A binder at this site has to cover exposed hydrophobic side chains while satisfying the charges right beside them: two phenylalanines, a leucine and a valine share the surface with several lysines, arginines and an aspartate. The target is a zinc ribbon domain-containing protein from an unclassified Clostridium, possibly just one domain of it, and the binder is a 117-residue nanobody. All structures and binding effects here come from a structure prediction model, and none was measured at the bench.

Target sequence: MNLNRKCFFCGTRYHYCPSCPDDELKPVWHVLFCKETCKQMDKILSDHTFKKIADAEAYAALSALTYDLDKIDNPDNVRHIKEILASHKTKKTPQKTPDATASEKQ

Starting nanobody: QVQLAESGGGLVQPGGSLRLSCSASGGTYSIRMYGWYRQAPGKQRELVASILTNSDKDTNYADSVKGRFTISRDNVEKRVYLEMNNLKPEDTAVYYCNAVTIYHAYWGQGTQVTVSS

Computed backbone of the complex, before any changes:
Amino acid sequence: MNLNRKCFFCGTRYHYCPSCPDDELKPVWHVLFCKETCKQMDKILSDHTFKKIADAEAYAALSALTYDLDKIDNPDNVRHIKEILASHKTKKTPQKTPDATASEKQ
Amino acid sequence: QVQLAESGGGLVQPGGSLRLSCSASGGTYSIRMYGWYRQAPGKQRELVASILTNSDKDTNYADSVKGRFTISRDNVEKRVYLEMNNLKPEDTAVYYCNAVTIYHAYWGQGTQVTVSS
Repeated sequence: MNLNRKCFFCGTRYHYCPSCPDDELKPVWHVLFCKETCKQMDKILSDHTFKKIADAEAYAALSALTYDLDKIDNPDNVRHIKEILASHKTKKTPQKTPDATASEKQ
Repeated sequence: QVQLAESGGGLVQPGGSLRLSCSASGGTYSIRMYGWYRQAPGKQRELVASILTNSDKDTNYADSVKGRFTISRDNVEKRVYLEMNNLKPEDTAVYYCNAVTIYHAYWGQGTQVTVSS
């Protein structure tokens, strides 16, 4: 089978032929993505970039998905995922006081 | 919402060349892929070429145009091009610019290419 497409998110080559019998019932998002998790992750990263979701929301959304970072052949996407995942480790960072005095002086 | 406008079509002799252009405006930052499609009378619309917006080299071509047509883009000007060389009568069709986001596909109005002696 001819691998005639490259996934926008992970760079994996895959087959999609919307006019072929095997693929005519598949969702049209297959024109861009090899699988649904790639579509979902592309949306999460885009929404995070344009501040439609915060770090915590992006972390939760990525954590609900199963994926293999080693299979993502896109350094920018890998870096972005790692940054989001690292943002949640702040549970070990002491809560900053809401007092303006504390935020002004270190 | 993306708006697409094609230009560069026309009448050309066999063996000739044309360069199609497509300008994109509106929410262009969301575009993941540009494409050129064509439709001849009585035939289904077919993909001619496509290019992903996250690379200049991730292109796809119909077998019938490989080696003769080249898709390219200019991210600064938000333009997509189709260089068509060694044109044949079977390349005669209306050519459509296409842009794809996560949620929607957008199309231009089409430009006629006619290859005839």

Numbering runs sequentially along each chain, with no antibody scheme. Swaps are always in the binder, and each round is compared with the parent, the best design up to that point.

Round 1 is Y29N/R32S in CDR1. Y29 rests against target F50, while R32 lies across target F8 and L32 and forms a salt bridge with target D42. The variant is far less likely to bind, by the model, which cannot place it reliably. Two short polar side chains probably cannot replace that packing and charge pairing.

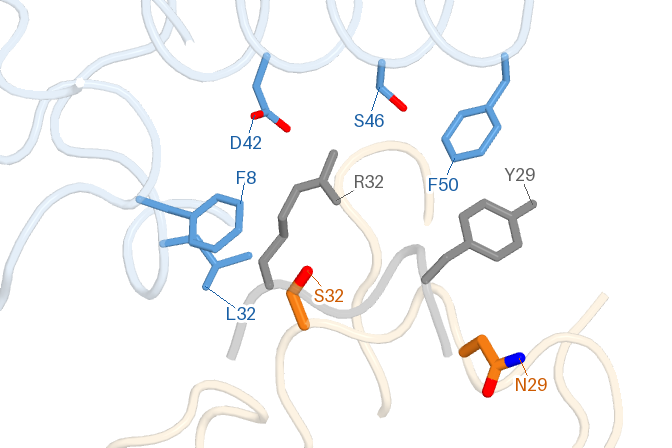
R32S and Y29N near target F8, L32, D42 and F50, with old side chains in gray, new ones in orange and target residues in blue. Dashes in these pictures mark polar contacts in a single prediction; the text follows the consensus of the predictions, so the two can differ.

Round 2 tries Y29I/M33V/T101V. Y29 contacts target F50, M33 covers target V31 and L32, and T101 in CDR3 grazes that same leucine. Predicted binding is much weaker, with no dependable pose. The new residues are all hydrophobic, so their shorter reach or branched shape may be the problem.

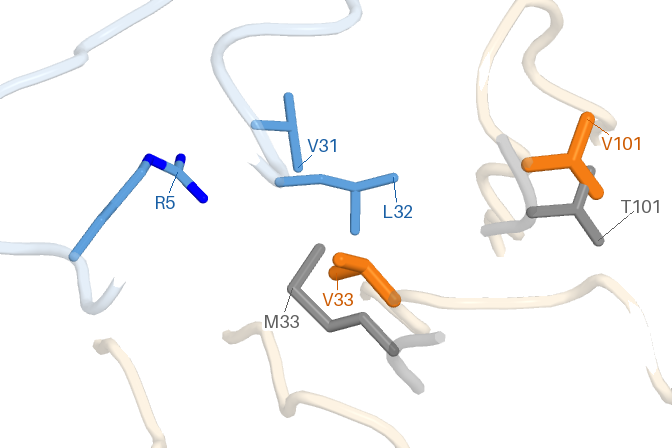
M33V and T101V beside target R5, V31 and L32.

Round 3 makes R32N alone, replacing the arginine that spans target F8, L32 and D42. The model finds binding far less likely and loses confidence in the complex. Arginine offers a long aliphatic stem for packing and a positive tip for the aspartate, and asparagine presumably does neither job.

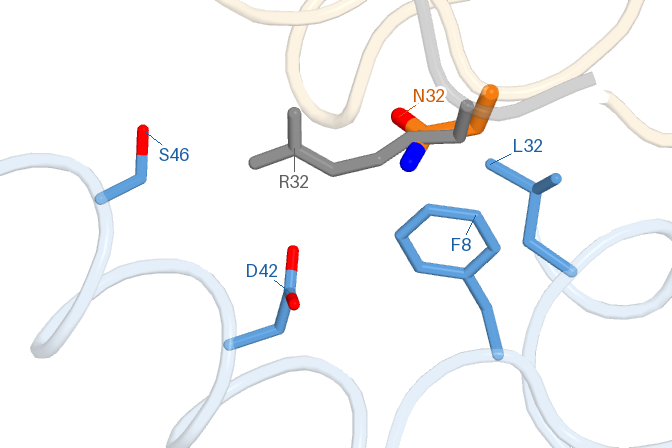
R32N with target F8, L32, D42 and S46.

Round 4 combines L52I/N54G/Y103M. In CDR2, L52 touches target K6 and F8, and N54 sits against that phenylalanine and hydrogen-bonds to its backbone. In CDR3, Y103 leans on target K43 and hydrogen-bonds to it. This design is predicted to bind much more weakly, and its placement is uncertain. Losing both hydrogen-bonding side chains is a plausible cause, though the isoleucine could contribute.

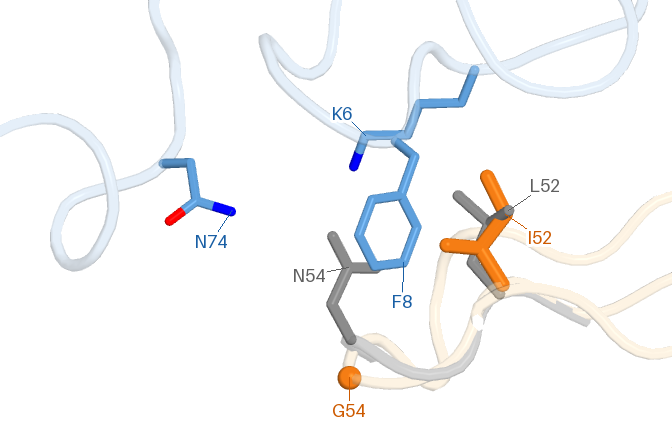
L52I and N54G, overlaid on the parent's pose, near target K6, F8 and N74.

Round 5, Y29W/N54L, changes the ring on target F50 and the amide that bonds to the backbone of target F8. Binding becomes far less likely, by the model, and no convincing complex emerges. Leucine's side chain cannot make that hydrogen bond, and tryptophan may be too bulky.

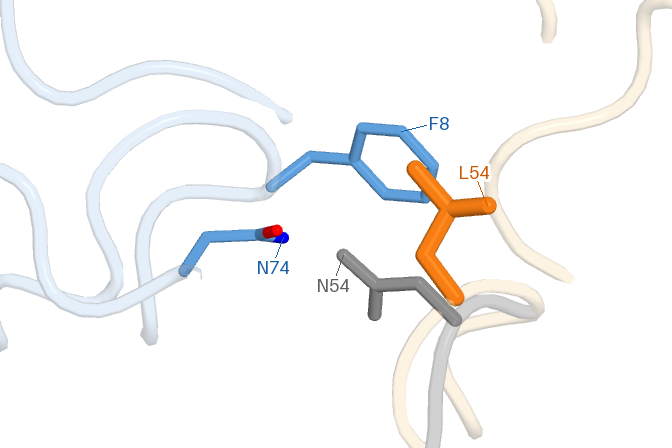
N54L, superimposed on the parent's pose, with target F8 and N74.

Round 6 pairs the swap of the arginine at target D42 with one at a CDR2 threonine that brushes target F8: R32N/T53L. The prediction is much weaker binding, without a trustworthy pose. R32N is enough to do this alone, and the leucine evidently does not rescue it.

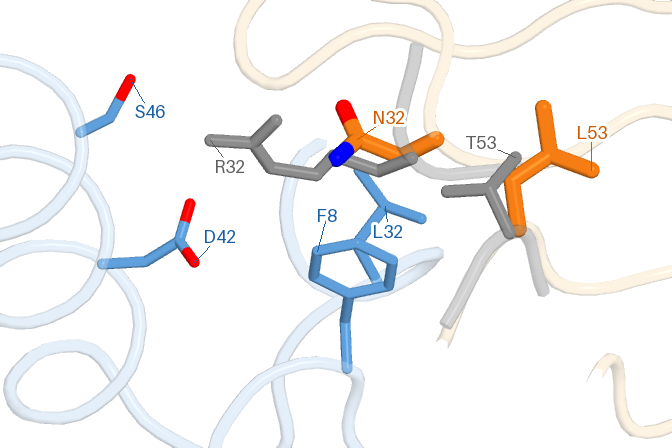
R32N and T53L near target F8, L32 and D42.

Round 7 is R32N/D58Y/Y103D, replacing the residues that form salt bridges to target D42 and K6 and a hydrogen bond to target K43, respectively. The model rates it far less likely to bind and gives no reliable contacts. With R32N present, we learn little about the other two swaps.

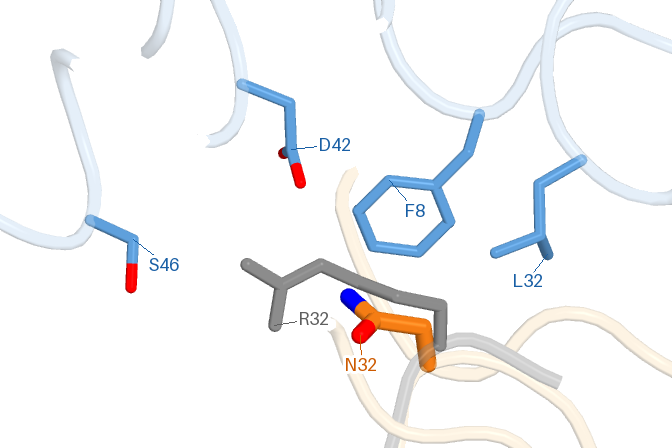
R32N, laid over the parent's pose, beside target F8, L32 and D42.

Round 8 tests T53F/Y103E, where T53 skims target F8 and Y103 holds target K43. It is predicted to bind much more weakly, with no settled pose. A glutamate near a lysine looks reasonable, but its geometry may be unsuitable, or the new phenylalanine may crowd CDR2.

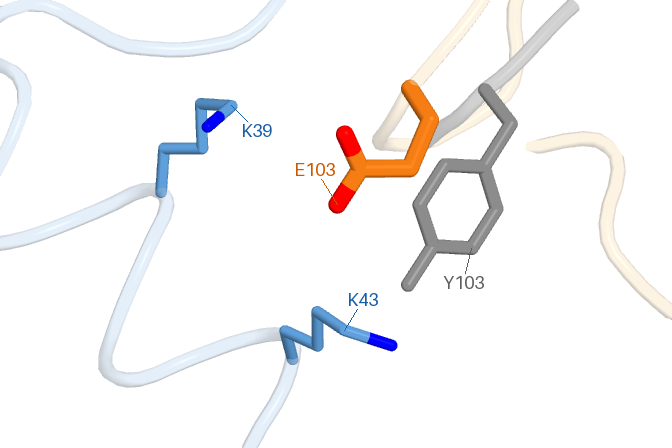
Y103E with target K39 and K43.

Round 9 brings R32W/M33L/N54W to positions that together cover target F8, V31, L32 and D42. Binding is far less likely, by the model, and the interface cannot be read with confidence. Two large rings may overfill the space around target F8, and the charge that paired with the aspartate is gone.

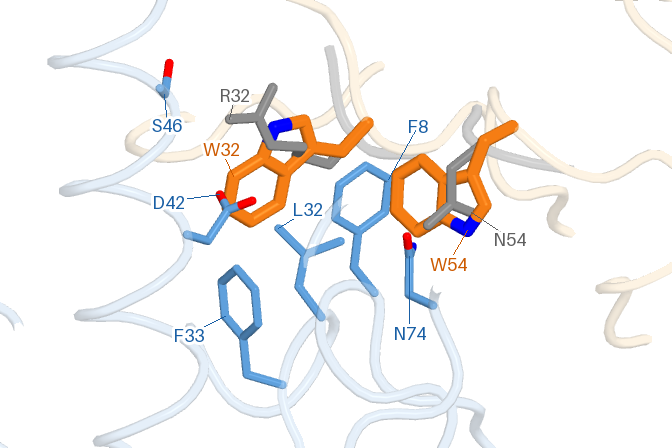
R32W and N54W, overlaid on the parent's pose, near target F8, L32, D42 and N74.

Round 10 is T53M/Y103D, again changing the light contact with target F8 and the hydrogen bond to target K43. This variant is predicted to bind more tightly and becomes the parent. D103 forms a salt bridge with target K43, while M53 still only grazes the phenylalanine. Elsewhere, binder D56 gains a salt bridge to target K6, and binder N54 loses its hydrogen bond and packing with target F8. The new charge pairs plausibly explain the gain, although neither swap is isolated. Round 8 warns that an acid at 103 does not guarantee it.

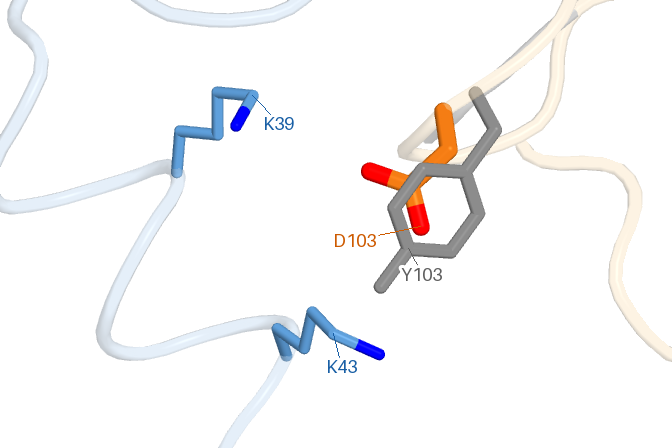
Y103D with target K39 and K43.

Round 11 makes D103H, at the aspartate now paired with target K43. Predicted binding is much weaker. Histidine touches the lysine without forming a salt bridge, and a new hydrogen bond from binder N60 to the backbone of target N4 does not compensate. This suggests that the negative charge matters in this parent.

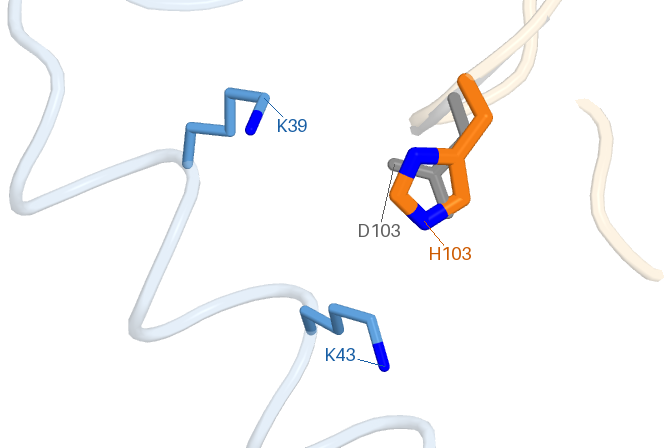
D103H with target K39 and K43.

Round 12 tries T28I/Y29F/K57R. Y29 lies on target F50, whereas T28 in CDR1 and K57 in CDR2 have no lasting target contact. The design is predicted to bind more tightly, and all three swaps carry forward. F29 keeps the ring contact, and I28 and R57 make no persistent ones, so the contacts do not explain the gain.

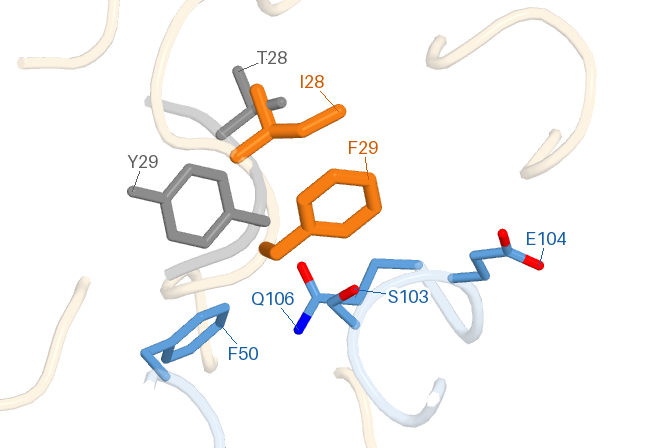
Y29F and T28I near target F50, S103, E104 and Q106.

Round 13, F29I/R32Y/R57K, alters the ring on target F50, the arginine at target D42 and the noncontacting position 57. By the model, it is far less likely to bind, and its orientation is unresolved. Tyrosine cannot supply the salt bridge, which makes R32Y a natural suspect, though the other swaps may share the blame.

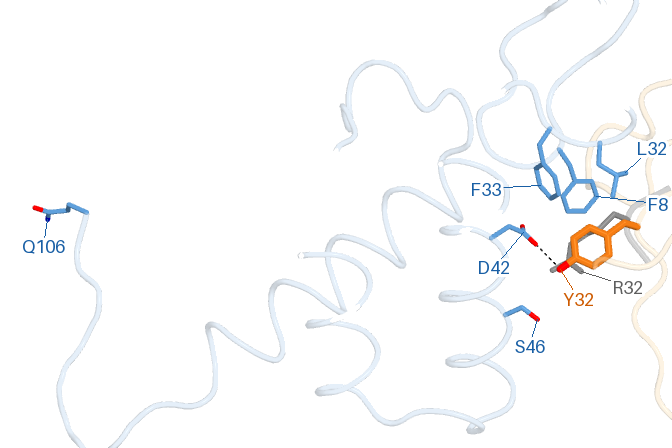
R32Y among target F8, L32, F33 and D42.

Round 14 is R32M/M33L/I102D. R32 and M33 cover the patch around target L32, and I102 in CDR3 nestles against target K39, D42 and K43. The model predicts much weaker binding and cannot dock it convincingly. Methionine keeps a flexible stem but lacks arginine's charge, and the new aspartate may be repelled by target D42.

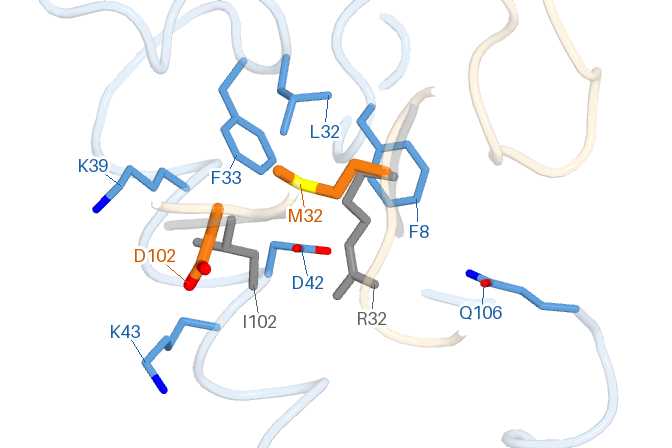
R32M and I102D, placed on the parent's pose, with target F8, L32, K39, D42 and K43.

Round 15 applies F29V/I102K to the contacts with target F50 and the helix bearing target K39, D42 and K43. Binding is far less likely, by the model, with no reliable arrangement. Valine may fall short of the phenylalanine, and the added lysine would face two target lysines as well as the aspartate.

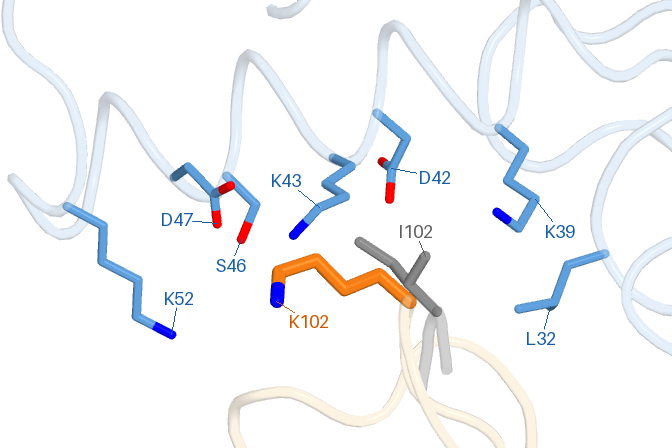
I102K near target K39, D42 and K43.

Round 16 makes F29Y, restoring the hydroxyl on the ring that meets target F50. Predicted binding is about the same, so the parent keeps F29. The tyrosine now contacts Q106, the target's last residue, through packing and a backbone hydrogen bond. Either ring seems acceptable, so Y29F alone is unlikely to explain round 12.

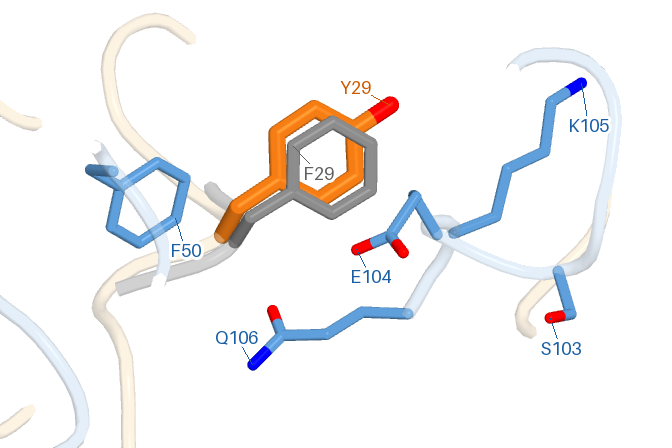
F29Y with target F50 and S103 through Q106.

Round 17 combines M33I/I102E, replacing the methionine over target V31 and L32 and the isoleucine against target K39, D42 and K43. It is predicted to bind much more weakly, and no clear pose results. Position 102 may need nonpolar packing despite its charged neighbours, or a branched residue may fit poorly at 33.

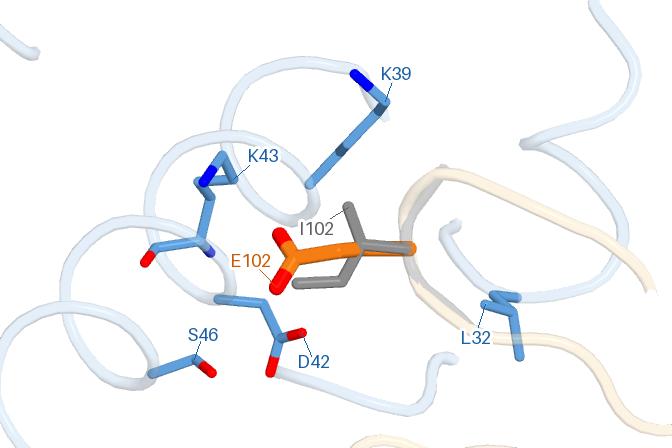
I102E, superimposed on the parent's pose, beside target K39, D42 and K43.

Round 18 is Y34M, at a CDR1 position with no sustained target contact. It is predicted to bind more tightly and becomes the parent. M34 also stays off the target, but CDR2 contacts change: binder N54 regains its hydrogen bond to the backbone of target F8, binder D56 settles against target K6, and binder D58 moves its salt bridge from target K6 to R13. The effect is probably indirect, perhaps through packing within the nanobody that repositions the loop.

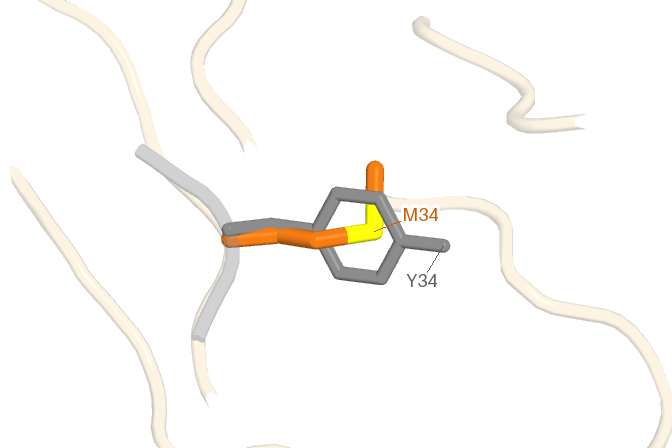
Y34M, with no target residue near enough to be drawn.

Round 19 makes R32P, at the arginine that still meets target F8, L32 and D42. The variant is far less likely to bind, by the model, and cannot be placed with confidence. Proline lacks both the reach and the charge, and may also distort CDR1.

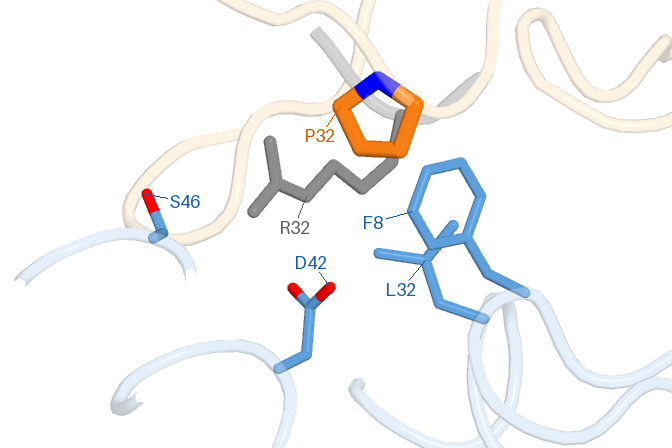
R32P, overlaid on the parent's pose, near target F8, L32 and D42.

The best design is the one from round 18, carrying T28I/Y29F/Y34M/T53M/K57R/Y103D. It is predicted to bind far more tightly than the starting nanobody, with a confidently modelled interface.

Final sequence: QVQLAESGGGLVQPGGSLRLSCSASGGIFSIRMMGWYRQAPGKQRELVASILMNSDRDTNYADSVKGRFTISRDNVEKRVYLEMNNLKPEDTAVYYCNAVTIDHAYWGQGTQVTVSS

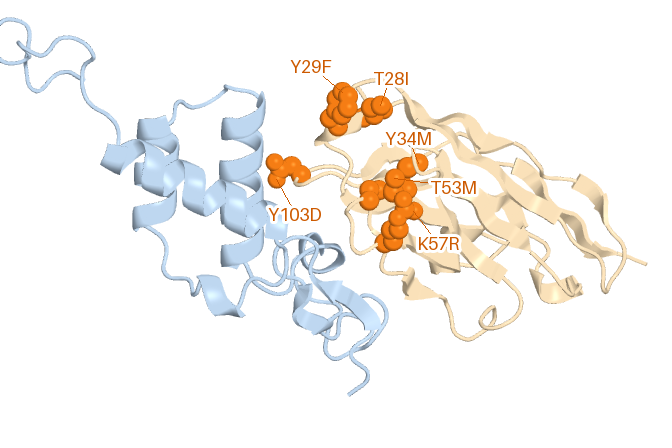
The whole final complex, with the target in pale blue, the binder in pale orange and side chains that differ from the start as orange spheres.

What the predictions favor most clearly is arginine at binder position 32, covering target F8 and L32 while pairing with target D42. Every variant without it fares far worse, including two single swaps. Around it, they favor phenylalanine or tyrosine at 29 near target F50, methionine at 33 over target V31 and L32, and isoleucine at 102 against the charged helix. Binder L52 and V100 complete the nonpolar contacts. Positions 33, 52 and 102 change only alongside others, and V100 is never varied, so those preferences are less certain.

On the polar side, the predictions favor binder N54 for the backbone of target F8, and binder D56 and D58 facing target K6 and R13. Aspartate at 103 is strongly preferred to histidine, although its salt bridge to target K43 is not among the final model's main contacts. Positions off the interface, such as 34, also deserve attention. The changes to avoid, by the model, are replacing R32 and, more tentatively, putting a nonaromatic residue at 29, a branched one at 33, a side chain without the amide at 54, or either charge at 102.